Nanobody variants against a halobacterial phage integrase domain

Target, the N-terminal SAM-like domain of a phage integrase from Halobacteria: MPRELSEDPKDRLGVYKRLEEVPSRYRLNQHAAAYRDKDVWETFLEDHLFPQYSSDRYRQDTCRAGQLWKEHMADRGRHHALATPADVDQWCKSLLDRRNVRTVYNHYWVRLERFYSWLLARTDHPHVYQPFLMAAVEYDTAGRIWDAKVSSR

Starting nanobody, numbered sequentially along the chain: QVQLQESGGGLEQPGGSLRLSCATSGVDFIKNRMGWYRQAPGKQRELVATFLTLGGTDYADFVEGRFTISRDNAKNTVYLQMNGLRPEDTAVYYCHALIWDESLFGAYYYWGQGTQVTVSS

Predicted structure:
Amino acid sequence: MPRELSEDPKDRLGVYKRLEEVPSRYRLNQHAAAYRDKDVWETFLEDHLFPQYSSDRYRQDTCRAGQLWKEHMADRGRHHALATPADVDQWCKSLLDRRNVRTVYNHYWVRLERFYSWLLARTDHPHVYQPFLMAAVEYDTAGRIWDAKVSSR
Amino acid sequence: QVQLQESGGGLEQPGGSLRLSCATSGVDFIKNRMGWYRQAPGKQRELVATFLTLGGTDYADFVEGRFTISRDNAKNTVYLQMNGLRPEDTAVYYCHALIWDESLFGAYYYWGQGTQVTVSS
Repeated sequence: MPRELSEDPKDRLGVYKRLEEVPSRYRLNQHAAAYRDKDVWETFLEDHLFPQYSSDRYRQDTCRAGQLWKEHMADRGRHHALATPADVDQWCKSLLDRRNVRTVYNHYWVRLERFYSWLLARTDHPHVYQPFLMAAVEYDTAGRIWDAKVSSR
Repeated sequence: QVQLQESGGGLEQPGGSLRLSCATSGVDFIKNRMGWYRQAPGKQRELVATFLTLGGTDYADFVEGRFTISRDNAKNTVYLQMNGLRPEDTAVYYCHALIWDESLFGAYYYWGQGTQVTVSS
């Protein structure tokens, strides 16, 4: 296979289903100093995403989503690789002010979900939870975006 | 195709030792995050030991130096050496791999079926 994709975000989460279940030494906020001034998103794009998909359109759309995410996280005082599920839900809310659910899913959620899935799978990053999937489990707005993914199959 | 098969569990006395094995296929030990987790009855599954980077390891606080994670690349096998066993170590132990698929741009969780470790007087 190809991987089997469950419609339930809990099935795609690892050991920890909610942030409060995560031991404090594994919470991402502990790593703020180590991540300062690092463009982790750019590393993901250059080293792992764009060598596989290099079309100009895809690249532009992906860079735009990443820029909006970085701005959102900077406004909240957190590095773009160290989000909480609450940060994700607030981003979804802000995007929905001017966009419908399907647009938010197709152009924003998917791209950042991939970034955090990549971080989660890396042995050189401390990530043991996925804040996007956790947000889909815990929050109404993030859950609405996730439901658009499973409904549009 | 990823496969994980744990073995080596059993019944032991307090202070005893067990060596768990996880036979793997379709796993890249350098690129994939691998570890041992356990789940006691009525409790959540919890991390026991994990590889961090090539050659690096981390352990849950409750391990207190008693367990050692290791691997044999020639045999495609990950191990957990468990010494100084205590009744609270009683649980099902799972081998776990988190694998990034470059073509699908997604991470996938794989668990073995688990092996029971029981520590009793």

Nothing was measured experimentally; all structures and binding effects were predicted by computation.

1. Carrying G to L at position 55, the binder formed a stronger predicted interaction than the starting design. Neither residue made a lasting target contact from this CDR2 position, so the contacts did not explain the gain. The variant became the current lead.

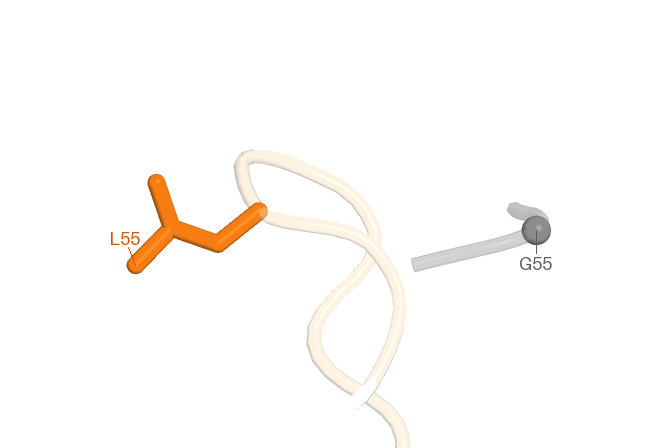
G to L at position 55, with the old binder overlaid on the new pose, old side chains gray, new ones orange and target residues blue, though none was near enough to draw here. The close-ups each come from a single predicted structure, whose polar contacts are dashed; the text goes by what most predictions agree on, which may be fewer bonds.

2. Against the current lead, the variant with G to D at position 106 roughly tied on predicted affinity. The CDR3 glycine had no stable contact, and aspartate only grazed target R12 and S117, forming no salt bridge. It was not kept.

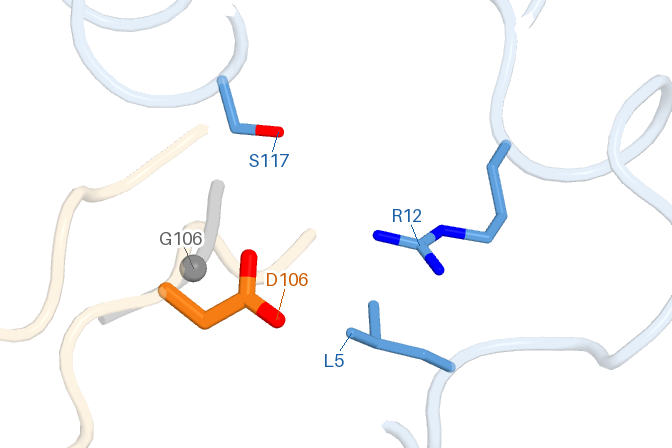
G to D at position 106, with target L5, R12 and S117.

3. Per the model, I to P at position 30, K to P at 31, F to D at 105 and Y to V at 108 probably left target recognition intact. In CDR3, D105 traded packing against target L49, Q52 and R114 for a hydrogen bond to H48 and a salt bridge with R114, while V108 brushed target L5. Neither CDR1 proline engaged the target, and the backbone hydrogen bond from position 30 to target T123 disappeared. Gains and losses may have cancelled. The current lead stayed.

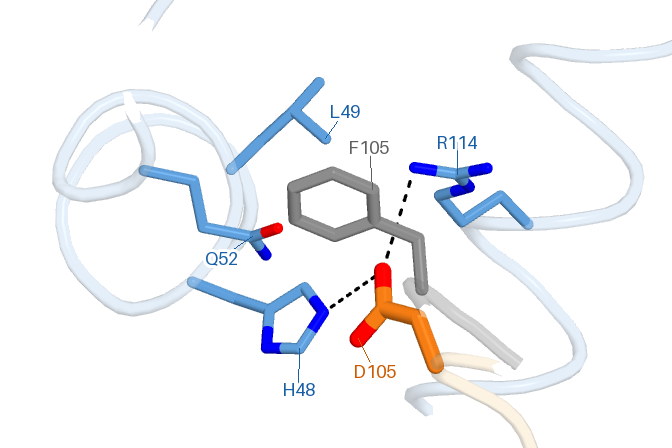
F to D at position 105, with target H48, L49, Q52 and R114.

4. T to S at position 53 was likely a wash. Serine preserved the backbone-to-backbone hydrogen bond with target T123 but lost threonine's packing and additional hydrogen bond there, suggesting that these contributed little. Threonine was retained.

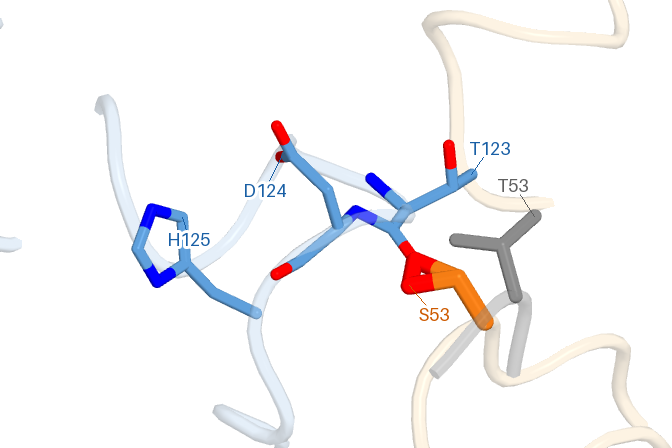
T to S at position 53, with target T123, D124 and H125.

5. Carrying R to L at position 33 and Y to R at 109, the binder formed a weaker predicted interaction than the current lead. In CDR1, leucine could not reproduce arginine's hydrogen bonds to the target backbone at R122, H125 and H127. In CDR3, R109 bonded to the backbone of target R12 and L13 but lost tyrosine's packing against L13 and L120. The binder also shifted, and neither replacement could be blamed alone. Both were dropped.

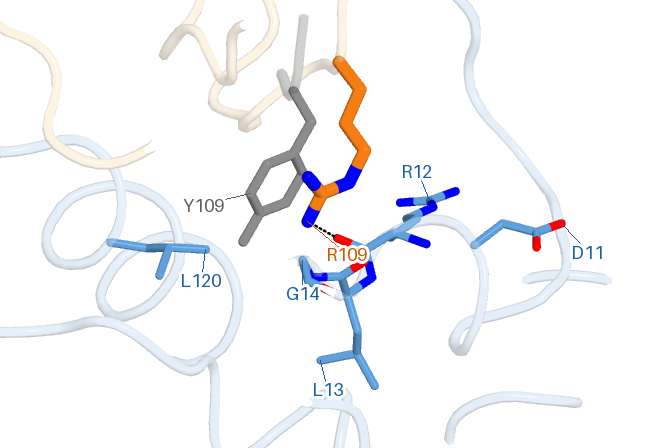
Y to R at position 109, with target D11 through G14 and L120.

6. The variant with N to K at position 32, T to A at 53, L to Y at 104 and Y to D at 109 beat the current lead on predicted affinity. With the binder repositioned, D109 replaced tyrosine's packing with a salt bridge to target K17 and hydrogen bonds to the backbone of D11, R12 and G14. A short acid plausibly suited that loop. Binder Y104 reached target L5, which leucine had not. At target T123, binder A53 kept packing but lost the hydrogen bonds, and K32, like asparagine, made only slight contact. All four were carried forward, their separate contributions unresolved.

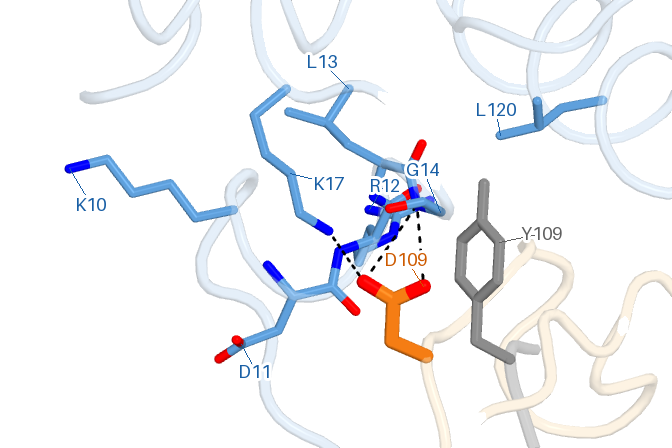
Y to D at position 109, with target K10 through G14, K17 and L120.

7. Per the model, S to R at position 103 probably impaired recognition. Serine had no persistent contact, and arginine only skimmed target P2 and L5. Binder Y104 gained packing against target P2, while binder D101 lost its contact with target L5, so the long cation may have disturbed its CDR3 neighbors. Serine stayed.

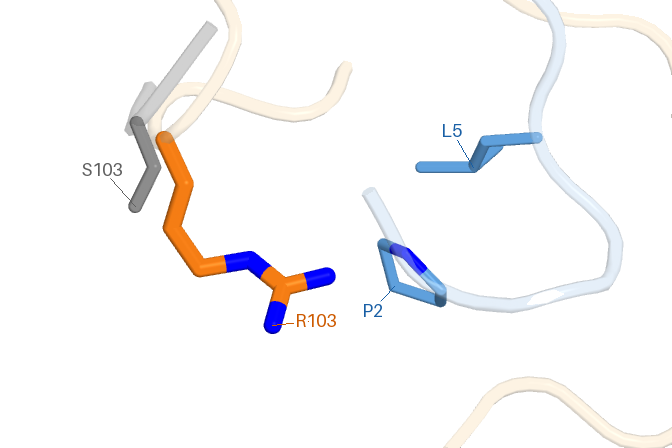
S to R at position 103, with target P2 and L5.

8. L to P at position 54 with F to D at 105 was likely an improvement. Proline lay against target T123 and H125, where leucine had met D124 and H125. D105 again exchanged aromatic packing for a hydrogen bond to target H48 and a salt bridge with R114, both suitable partners for a carboxylate. The same replacement had brought no net gain in variant 3, so the credit belonged to the pair, which entered the current lead.

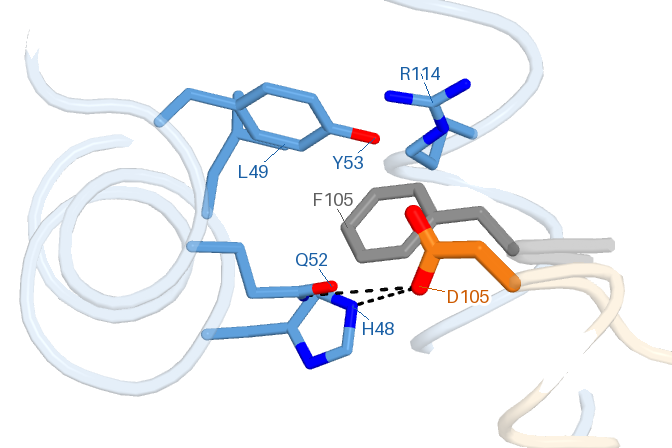
F to D at position 105, with target H48, L49, Q52, Y53 and R114.

9. Carrying L to F at position 52 and Y to L at 104, the binder formed a far weaker predicted interaction than the current lead. L52 in CDR2 had nestled among target V15, Y16, Y26 and V128. Phenylalanine kept only Y26 and V128, and binder L55 also lost target V128. Position 104 still touched target L5. A rigid ring may have fitted the hydrophobic patch poorly, though it was not tested alone. Neither replacement was kept.

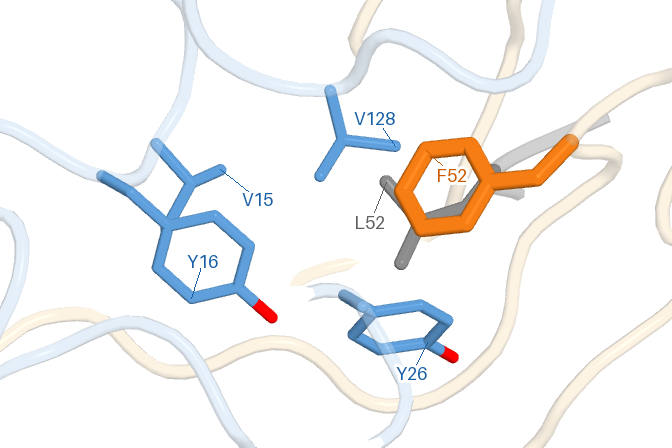
L to F at position 52, with target V15, Y16, Y26 and V128.

10. Against the current lead, the variant with W to H at position 100, Y to I at 104, Y to L at 108 and Y to F at 110 lost heavily on predicted affinity. W100 had rested against target H48, S117, W118 and A121. The tyrosines had all contacted target L5, with Y108 also reaching target R12 and hydrogen-bonding to E7. The variant could not be placed reliably, so its contacts were unknown, but lost aromatic surface in CDR3 was a plausible cause. It was discarded.

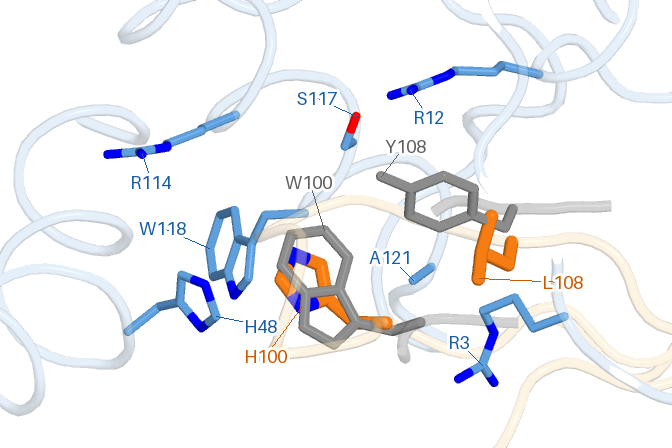
W to H at position 100 and Y to L at 108, with target R3, R12, H48, R114, S117, W118 and A121.

11. Per the model, R to M at position 33 probably enhanced recognition. Methionine gave up arginine's hydrogen bonds to the target backbone, kept contact with V128 and added G14 and V15. Neighboring binder K32 gained packing against target A121 and R122 and a hydrogen bond to the R122 backbone. The lysine apparently took over part of the polar role while the flexible methionine covered nonpolar surface. This became the current lead.

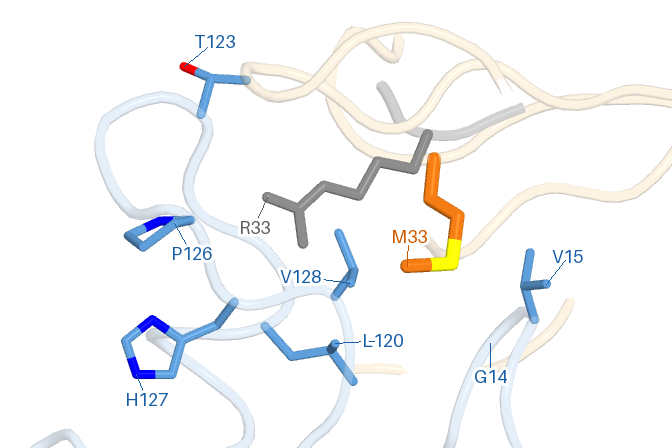
R to M at position 33, with target G14, V15, L120, T123 and P126 through V128.

12. M to L at position 33 with L to G at 98 was likely a wash. L33 held target V128 but not G14 or V15, and glycine removed the packing of binder L98 against target L120. The binder moved, and new CDR2 contacts with target Y26, T123 and D124 may have compensated. The current lead was unchanged.

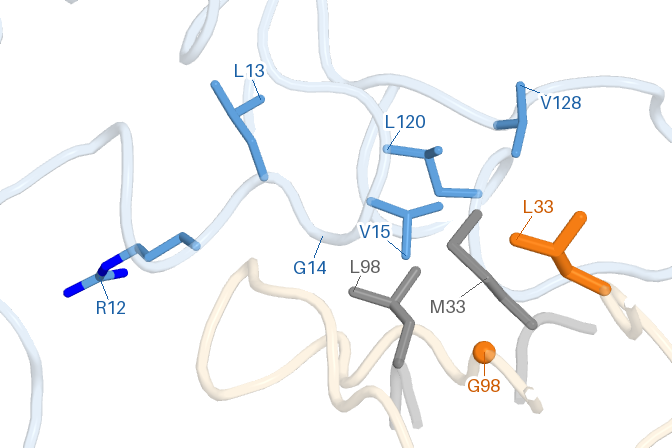
M to L at position 33 and L to G at 98, with target R12 through V15, L120 and V128.

13. Carrying M to V at position 33, H to T at 96, Y to L at 108 and Y to M at 110, the binder formed a weaker predicted interaction than the current lead. The shorter V33 and T96 both lost target G14. L108 kept target L5 but lost R12 and E7, having no hydroxyl for the hydrogen bond, and M110 left target L5 for a glancing contact with R3. Any of these losses could have mattered, and the variant was set aside.

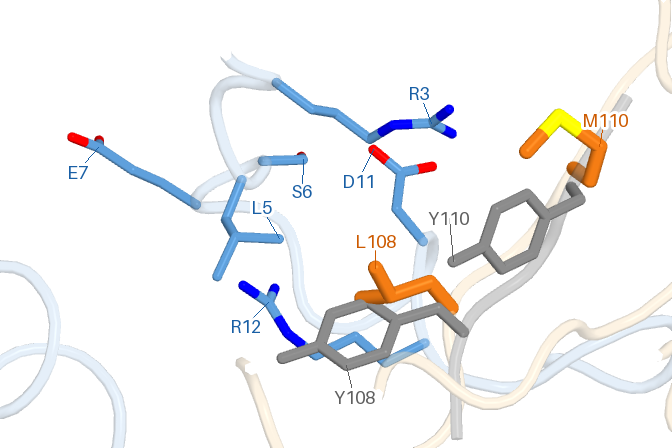
Y to L at position 108 and Y to M at 110, with target R3, L5 through E7, D11 and R12.

14. Against the current lead, the variant with T to L at position 50, D to Y at 58, D to Y at 105 and Y to V at 108 lost by a wide margin on predicted affinity. Y105 and V108 disengaged, removing the polar links to target H48, R114 and E7. In the altered pose, binder L50 met target Y26 instead of V15, and binder Y58 lay against target R25 and Y26 instead of hydrogen-bonding to Y16. The new packing apparently could not offset the losses. Nothing was carried forward.

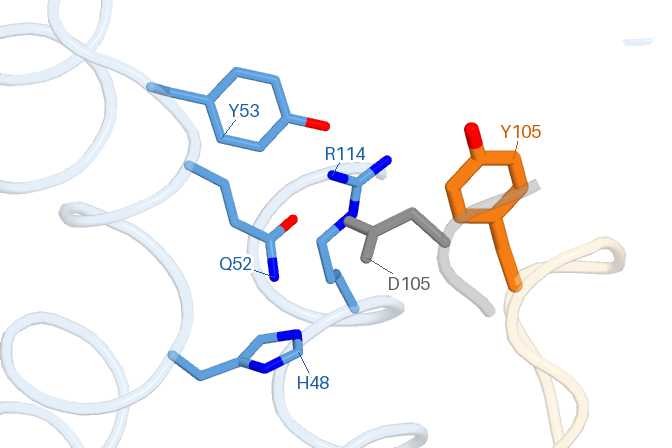
D to Y at position 105, with target H48, Q52, Y53 and R114.

15. Per the model, P to A at position 54 with D to A at 109 probably impaired recognition severely. A54 lost proline's packing against target H125 and P126. A109 kept its backbone bond and packing with target D11, but lost the K17 salt bridge and the hydrogen bonds to R12 and G14. The missing ring, the missing carboxylate or both could have been responsible. The current lead stood.

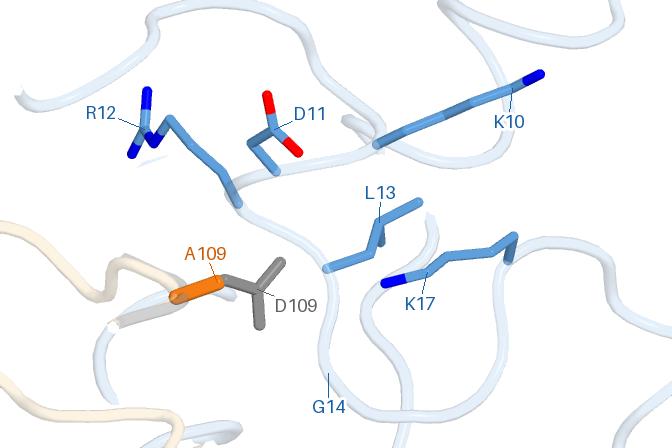
D to A at position 109, with target K10 through G14 and K17.

The best design was variant 11, confidently modelled and predicted to bind far better than the start: QVQLQESGGGLEQPGGSLRLSCATSGVDFIKKMMGWYRQAPGKQRELVATFLAPLGTDYADFVEGRFTISRDNAKNTVYLQMNGLRPEDTAVYYCHALIWDESYDGAYDYWGQGTQVTVSS

It carried K32, M33, A53, P54, L55, Y104, D105 and D109.

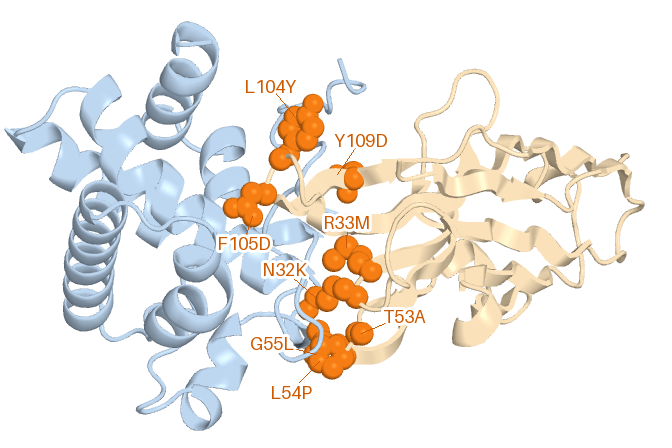
The final complex, with the target pale blue, the binder pale orange and side chains differing from the start as orange spheres.

The predictions favored aspartates at binder positions 105 and 109, the first facing target H48 and R114, the second target K17 and the nearby loop backbone. They also favored CDR3 aromatics: W100 against the target helix bearing S117 and W118, and Y104, Y108 and Y110 around target L5. Flexible nonpolar side chains, binder M33, L52 and L55, suited the patch around target V15, Y26 and V128. Binder K32 supplied hydrogen bonds to the target loop from R122 to H127, while binder P54 packed against it.

The predictions argued against arginine at binder position 103 and, within combined replacements, against phenylalanine at 52, tyrosine at 105, alanine at 54 and 109, and stripping the CDR3 aromatics. Only L55 and M33 were favored as single replacements; the other preferences were inferred from grouped changes and modelled contacts.